# Designing a Nanobody Against an SRPBCC Family Protein

The target is an SRPBCC family protein from a Chloroflexota bacterium.

Target sequence: MPAQRAYDGNALARPSSRHQGGLKPMVKFEISTHINRPVAEVFKYMSDPTKLPEWNSVVEEATPSETPVRVGTKIQVRARFLGRKIDSPSVVTEYEVNKRYTNKSERPFALTITNTFETEGGGTKVGAIFDGDAAGFFKLAEPILARIAKKQFQAQLDTAKELLEAQVPVQT

Starting nanobody, numbered sequentially rather than by an antibody scheme: QLQLVESGGGLVQAGGSMRLSCAASGTIFRRYVGWHRQAPGKQRELVAKIFGSFTYYDDSVKGRFTISRDNTKNTVYLQMNSLKVEDTAVYYCAAWKIRNPDKAYWGQGTQVTVSS

Folding the sequences together gives this model.
């Protein structure tokens, strides 16, 4: 299950090799952007739940149970998607400084979002891996809704890119 | 249509301080708000801008000016310290969405005059 090329956001859902019976069907979807800023700066901003509403257009408010964030920190997220209010409590399940930040939520459906960070050519490659309940993702299988959702998720990363890059540093 | 109203300008002696306010008629959530200034015979120039927790300052004002936002009042402030005669200008507030800078809303401006 390589995260890189096995999941193509062009069609949100892929029939996965995940099978019947004893395993719940899951769908994986990945997007990325390049941010021309150091990885420590990018990670500090994008792993701060209180900054989430600034760059993530569907999140109106995010309140962590504690600061600094760590594995086990709970985050109360109030979101709005397609006009609908969503209260989406999540928990931090991975937190590796400058590398990975993972949140898991159960509403509106089971969803794990992993943000990945890699040094790339003097900047940072930021990834977002969405791994969620196939039934929830299949509700987004309508071609128009799928395209809107992918565009929204990509726009979130591009917003973070623009904000971070507008802080052009003086290099020494 | 978003309306911006600047206030707080006036006459101040060099070395002094002044605070400008920009009150918005509606939400400035997910908008840049920036202060621009135009001195006589010069082009309007960006002085400072704020978006959420992000701030930017022109090099000519770094360390002297501070931009801040109060989202509960839909108001942005420019605290100007250690004022110089060359800071004399009409100061304009502008607001724009991050991807639509060409569709900025502008205030009417407030005069700041720094005397020696």
């Amino acid at each position: 299950m390589p995260a890189q090329r096995a999941y193509d956001g062009n069609a949100l859902a892929r029939p996965s090799s995940r099978h019947q019976g004893g395993l719940k069907p899951m769908v994986k979807f990945e997007i990325s952007t390049h941010i021309n800023r150091p990885v420590a700066e990018v990670f500090k901003y994008m792993s701060d739940p209180t900054k989430l509403p600034e760059w993530n257009s569907v999140v109106e408010e995010a309140t962590p149970s504690e600061t600094p964030v760590r594995v086990g920190t709970k985050i109360q997220v109030r979101a709005r998607f397609l006009g609908r209010k969503i209260d989406s409590p999540s928990v931090v399940t991975e937190y590796e400084v400058n590398k990975r930040y993972t949140n898991k939520s159960e509403r509106p459906f089971a969803l794990t979002i992993t943000n990945t960070f890699e040094t790339e050519g003097g900047g940072t490659k930021v990834g977002a891996i969405f791994d969620g309940d196939a039934a929830g993702f299949f509700k987004l299988a309508e071609p128009i809704l799928a395209r809107i959702a992918k565009k929204q998720f990509q726009a979130q990363l591009d917003t973070a890119k623009e904000l971070l890059e507008a802080q052009v540093p003086v290099q020494t | 249509q978003l309306q911006l109203v600047e206030s707080g300008g006036g006459l101040v002696q060099a070395g002094g301080s002044m605070r400008l306010s920009c009150a918005a008629s509606g939400t400035i959530f997910r908008r840049y708000v920036g202060w621009h200034r135009q001195a006589p015979g010069k082009q309007r120039e960006l002085v400072a801008k704020i978006f959420g927790s992000f701030t930017y300052y022109d090099d000519s004002v770094k360390g002297r000016f501070t931009i801040s936002r109060d989202n509960t009042k839909n108001t942005v402030y420019l605290q100007m310290n250690s004022l110089k005669v060359e800071d004399t200008a009409v100061y304009y507030c502008a607001a724009w969405k991050i991807r639509n800078p060409d569709k900025a809303y502008w205030g009417q401006g407030t005069q700041v005059t720094v005397s020696s």

All structures and binding effects here are computed estimates that only experiments could confirm.

## Round 1: Gly52 to Lys

Problem: Is swapping Gly52 to Lys, in the binder's CDR2 loop, deleterious to binding?

Solution: Yes, it is predicted to be severely deleterious. In the starting design, our baseline, Gly52 only grazes target Glu54. With lysine there, the nanobody has no reliable placement on the target. Glycine has no side chain and permits unusual backbone angles, so lysine may crowd the interface or strain the loop. The baseline stays.

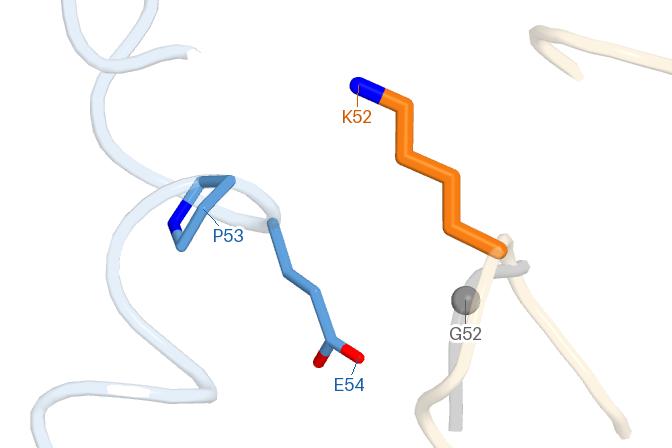
Gly52 to Lys near target Pro53 and Glu54, with the old residue in gray, the new in orange and the target's residues in blue. Throughout, dashed lines are the polar contacts of just the one model drawn; the description keeps to bonds found in a majority of the models.

## Round 2: Arg30 to Ala

Problem: Is the Arg30 to Ala variant, altered in CDR1, a stronger binder than the baseline?

Solution: No, it is predicted to be much weaker. Arg30 hydrogen-bonds to the backbone of target Pro53, Asn56, Ser57 and Val59, and rests against Ser57. Arginine's branched tip suits such a site because it can donate to several carbonyl oxygens at once. Alanine's methyl group cannot, which probably explains why no convincing complex forms. We keep Arg30.

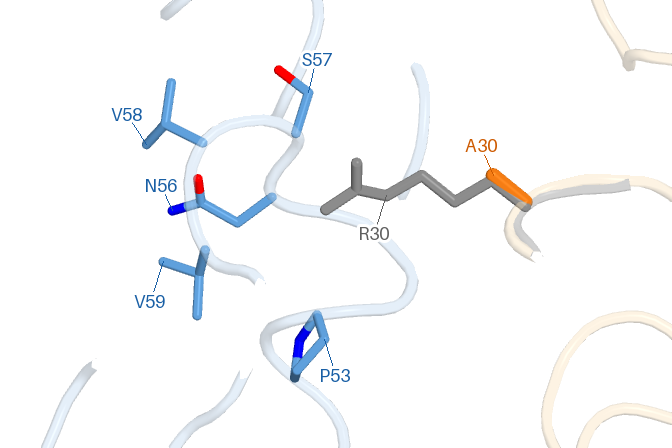
Arg30 to Ala, laid onto the baseline's pose, with target Pro53, Asn56, Ser57 and Val59.

## Round 3: Arg30 to Trp

Problem: Is the interaction likely to be reinforced by swapping the binder's Arg30 to Trp?

Solution: No, it is expected to be badly undermined, and the bound arrangement becomes uncertain. Tryptophan is large, but its rigid ring has a lone hydrogen-bond donor. Bulk apparently cannot replace arginine's bonds to the target backbone, and the swap is dropped.

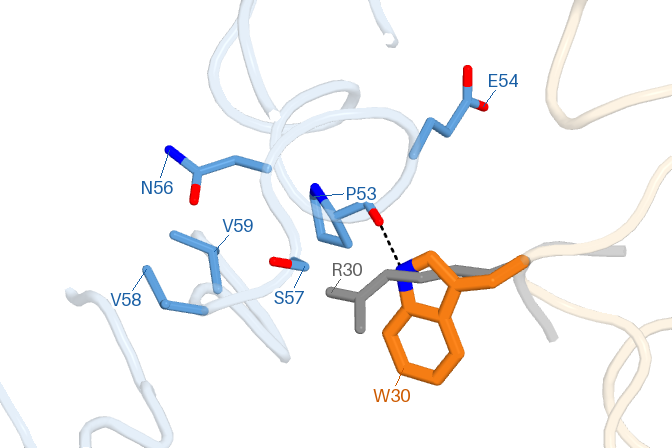
Arg30 to Trp beside target Pro53, Glu54 and the stretch from Asn56 to Val59.

## Round 4: Gly52 to Leu

Problem: Is binding lost with Gly52 to Leu in CDR2?

Solution: Yes, predicted binding declines sharply. Where glycine sits lightly against target Glu54, leucine yields no dependable pose. Since a nonpolar side chain fails just as a charged one does, the likely trouble is space or backbone shape. Gly52 stays.

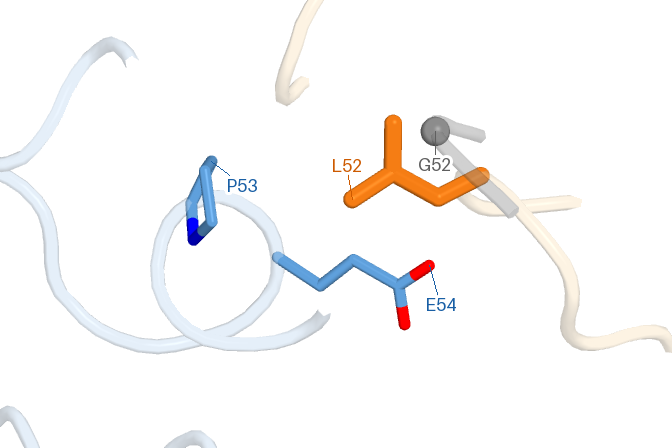
Gly52 to Leu next to target Pro53 and Glu54.

## Round 5: Arg30 to Pro

Problem: Is Arg30 to Pro in CDR1 deleterious to binding of the target?

Solution: Yes, it is computed to be highly deleterious, and no trustworthy complex emerges. Proline offers none of arginine's hydrogen bonds to the target backbone, and its ring may also distort CDR1. The missing donors are the simplest explanation shared with alanine and tryptophan. The baseline stands.

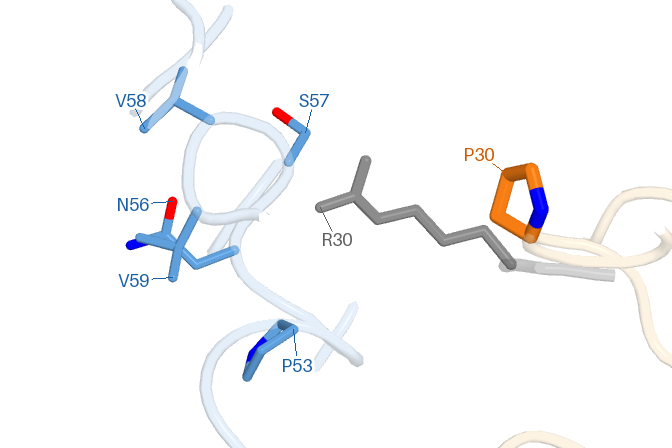
Arg30 to Pro, superimposed on the baseline's pose, with target Pro53, Asn56, Ser57 and Val59.

## Round 6: Phe51 to Tyr

Problem: Is the Phe51 to Tyr variant, altered in CDR2, a stronger binder than the baseline?

Solution: Yes, it is predicted to be stronger. Phe51 lies against target Glu54 and Leu163. Tyrosine keeps that packing and adds a hydrogen bond to the backbone of Glu54, so its hydroxyl seems to find a partner without displacing the ring.

Elsewhere, binder Arg99 gains a contact with target Asp158 and a hydrogen bond to target Thr159, which may contribute. The Tyr51 design becomes the baseline.

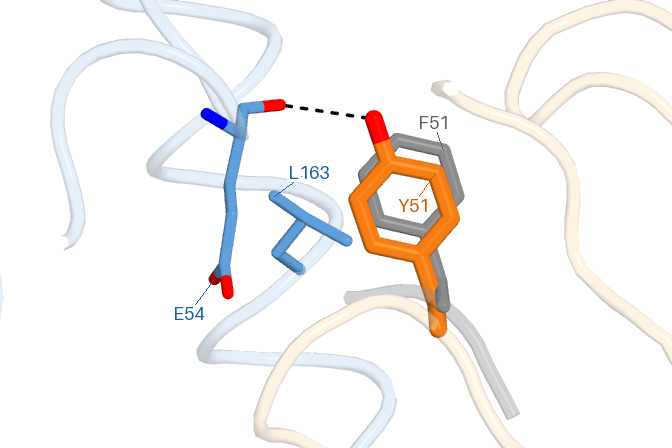
Phe51 to Tyr with target Glu54 and Leu163.

## Round 7: Arg99 to Gly

Problem: Is the interaction likely to be reinforced by Arg99 to Gly in CDR3?

Solution: No, it is expected to stay about as it is. Arg99 forms a salt bridge with target Glu162, leans on Asp158 and Glu162, and hydrogen-bonds to Thr159 and the backbone of Ala155. Glycine retains only a faint touch on Glu162.

The contacts do not explain why so much can go at so little cost, a reminder that a well-connected residue can still be dispensable. With no gain, we keep Arg99.

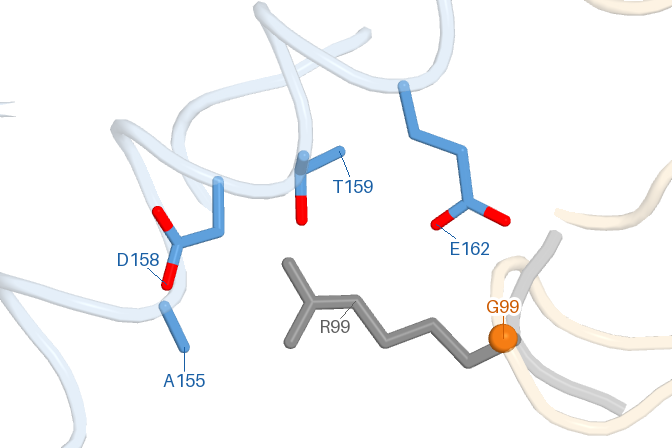
Arg99 to Gly alongside target Ala155, Asp158, Thr159 and Glu162.

## Round 8: Ile98 to Leu

Problem: Is binding lost with Ile98 to Leu in CDR3?

Solution: No, predicted binding is preserved. Ile98 sits against target Glu162 and Leu163, whereas leucine meets target Thr159. These nonpolar side chains match in size and differ in branching, and they appear to trade one helical patch for a comparable one. The baseline retains Ile98.

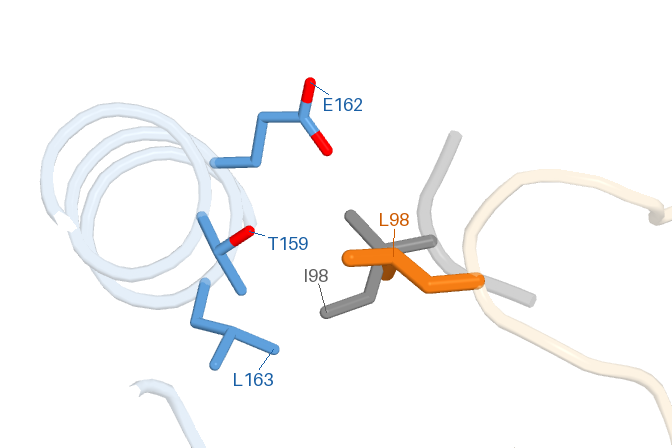
Ile98 to Leu with target Thr159, Glu162 and Leu163.

## Round 9: Phe54 to Ser

Problem: Is swapping the binder's Phe54 to Ser, in CDR2, deleterious to binding?

Solution: Yes, the modelled harm is large. Phe54 nestles among target Tyr45, Leu163, Leu164 and Gln167, a mostly hydrophobic patch. The serine variant cannot be placed with confidence, probably because a small polar side chain covers that surface poorly. The swap is discarded.

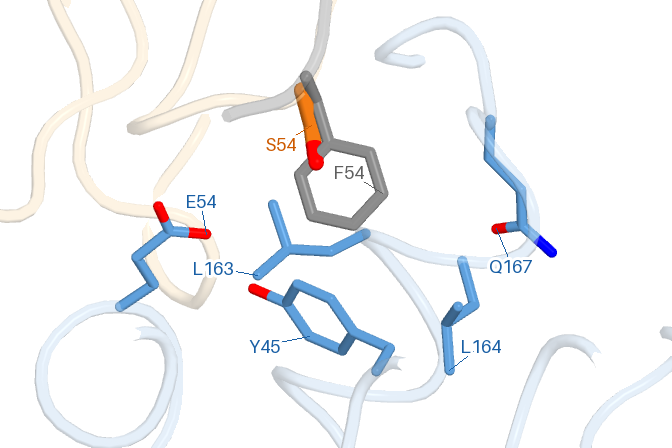
Phe54 to Ser among target Tyr45, Leu163, Leu164 and Gln167.

## Round 10: Phe54 to Tyr

Problem: Is the nanobody with Phe54 swapped to Tyr a stronger binder than the baseline?

Solution: No, it is predicted to be far weaker. Phenylalanine's fit against target Tyr45, Leu163, Leu164 and Gln167 gives way to an unsettled pose. The added hydroxyl may lack room, or be buried without a hydrogen-bond partner. The same chemical change helps at binder position 51, so its value depends on the surroundings. The baseline is unchanged.

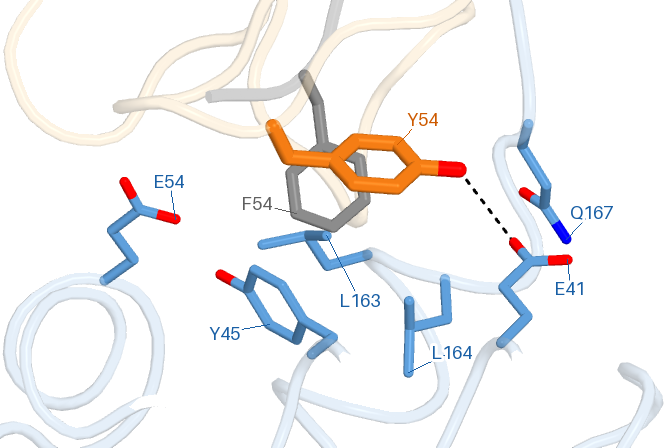
Phe54 to Tyr with target Glu41, Tyr45, Leu163, Leu164 and Gln167.

## Round 11: Ser53 to Lys

Problem: Is the interaction likely to be reinforced by Ser53 to Lys in CDR2?

Solution: No, it is expected to be greatly undermined. Ser53 touches target Lys51 and hydrogen-bonds to target Glu54 through both backbone and side chain. Lysine leaves no credible bound arrangement. Its charge could in principle suit Glu54, but it is probably too long to reproduce serine's close fit, and target Lys51 may repel it. Ser53 stays.

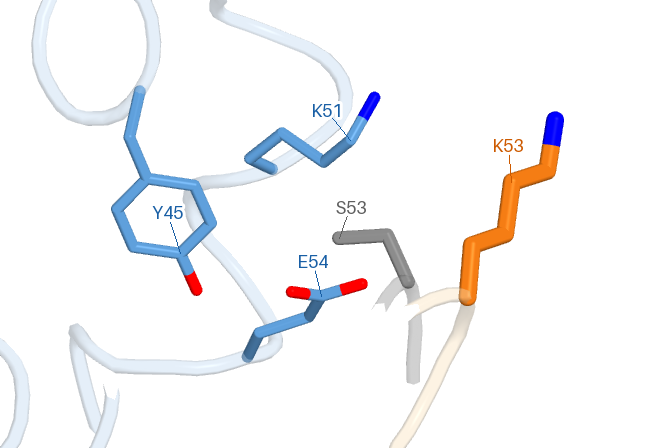
Ser53 to Lys, overlaid on the baseline's pose, with target Tyr45, Lys51 and Glu54.

## Round 12: Phe54 to Leu

Problem: Is binding lost when we swap the binder's Phe54 to Leu?

Solution: No, predicted binding improves. Leucine keeps the contacts with target Tyr45 and Leu163 while giving up Leu164 and Gln167, and binder Arg99 no longer rests on target Asp158.

The contacts alone do not account for the gain. Perhaps a branched, flexible hydrophobic group settles here more comfortably than a flat ring. Leu54 joins Tyr51 in the baseline.

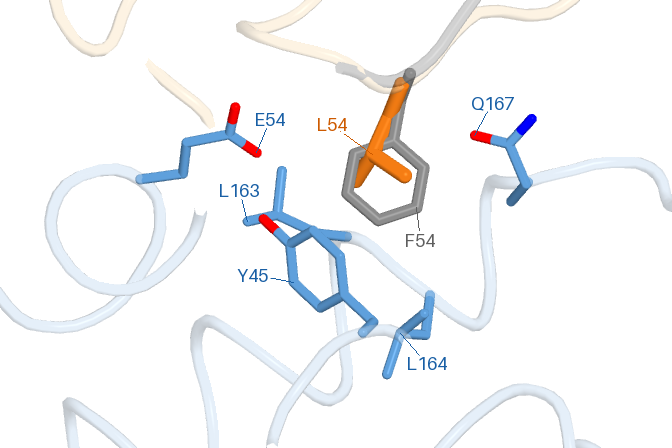
Phe54 to Leu beside target Tyr45, Leu163, Leu164 and Gln167.

## Round 13: Leu54 to Ala

Problem: Is swapping the binder's Leu54 to Ala deleterious to binding?

Solution: Yes, it is predicted to be very deleterious. Alanine loses target Tyr45 and scarcely reaches Leu163, while binder Ser53 loses its contact with target Lys51. New contacts from binder Tyr32 to target Glu162 and binder Ile98 to target Thr159 do not compensate. The site seems to need sufficient volume as well as nonpolar character, and Leu54 stays.

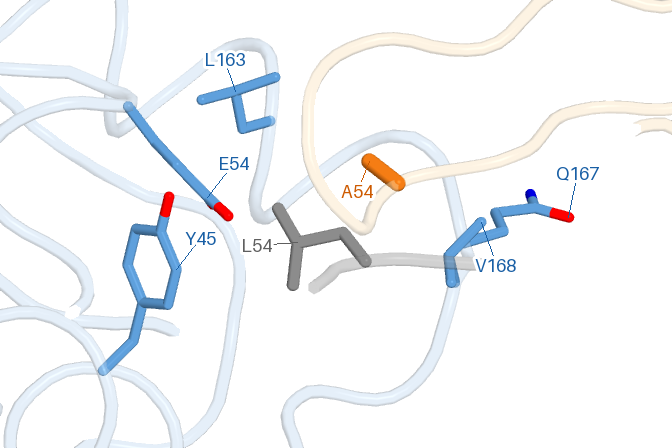
Leu54 to Ala with target Tyr45, Leu163, Gln167 and Val168.

## Round 14: Tyr51 to Trp

Problem: Is the Tyr51 to Trp variant, altered in CDR2, a stronger binder than the baseline?

Solution: No, it is computed to be weaker. Tryptophan still hydrogen-bonds to the backbone of target Glu54 and lies against Leu163, but it lacks tyrosine's packing against Glu54. The larger ring system probably fits less snugly, suggesting that shape matters alongside the hydrogen bond. We keep Tyr51.

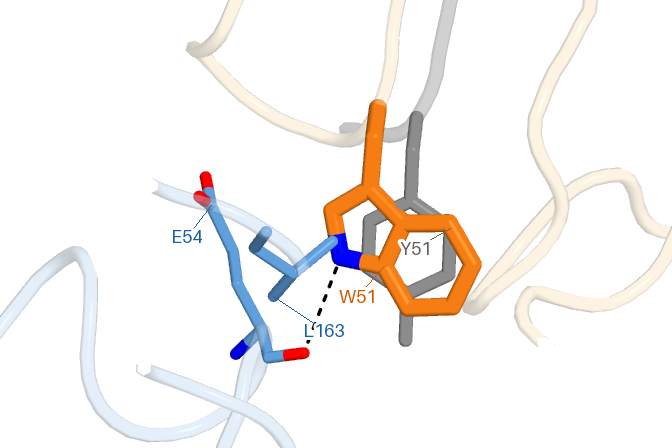
Tyr51 to Trp next to target Glu54 and Leu163.

## Round 15: Ser53 to Asn

Problem: Is the interaction likely to be reinforced by swapping the binder's Ser53 to Asn?

Solution: No, it is expected to be seriously undermined. Serine fits against target Lys51 and bonds to target Glu54, whereas asparagine gives no well-defined complex. Asparagine can form hydrogen bonds too, so polarity seems insufficient. Like lysine, it may simply be too large. The baseline holds.

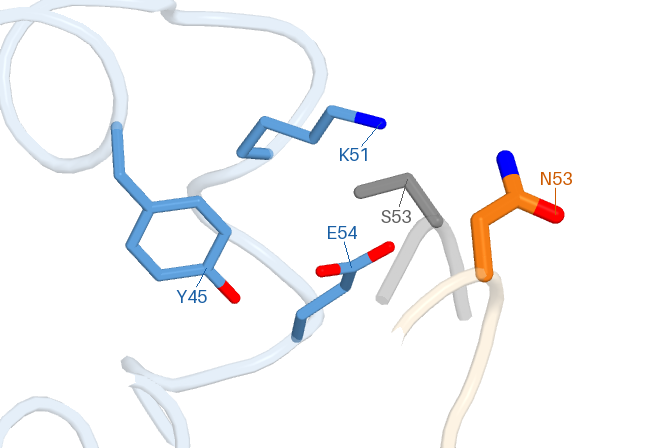
Ser53 to Asn near target Tyr45, Lys51 and Glu54.

## Round 16: Asp58 to Asn

Problem: Is binding lost with Asp58 to Asn in CDR2?

Solution: No, the prediction is a gain. Asp58 has no consistent contact with the target, but Asn58 settles against target Val168, and so does Leu46 of the binder's framework. Asparagine keeps aspartate's shape without its charge, which plausibly makes it easier to shed water beside a nonpolar valine. The swap is carried forward.

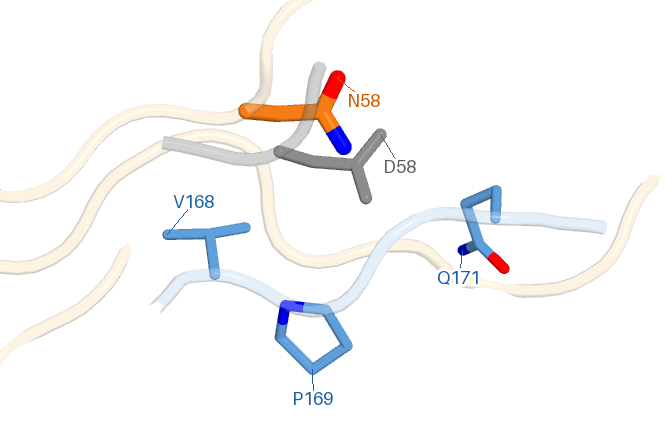
Asp58 to Asn with target Val168, Pro169 and Gln171.

## What this target wants from a binder

The best design combines Phe51 to Tyr, Phe54 to Leu and Asp58 to Asn. It is predicted to bind far better than the starting nanobody, and its interface is modelled with confidence.

Final sequence: QLQLVESGGGLVQAGGSMRLSCAASGTIFRRYVGWHRQAPGKQRELVAKIYGSLTYYNDSVKGRFTISRDNTKNTVYLQMNSLKVEDTAVYYCAAWKIRNPDKAYWGQGTQVTVSS

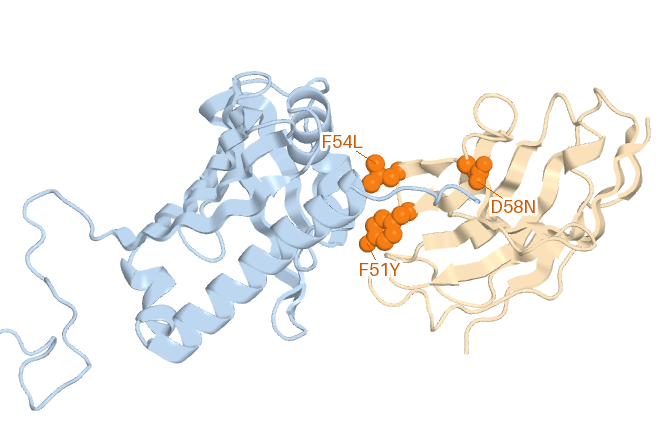
The whole final complex, with the target in pale blue, the binder in pale orange and the changed side chains Tyr51, Leu54 and Asn58 as orange spheres.

The predictions favor an interface carried by the binder's Arg30 and positions 51 to 54. Position 30 calls for arginine's hydrogen bonds to the target backbone. Position 51 does best with tyrosine, which both packs and hydrogen-bonds. Positions 52 and 53 favor compact glycine and serine beside target Glu54, and position 54 prefers a medium-sized hydrophobic side chain, leucine, against target Tyr45 and Leu163.

Beyond this core, neutral asparagine at binder position 58 is favored over aspartate near target Val168. CDR3 positions 98 and 99 appear more forgiving, though each is tested with only one swap.

The predictions argue against replacing the binder's Arg30, enlarging Gly52 or Ser53, putting tryptophan at 51, or giving position 54 a small or hydroxyl-bearing side chain.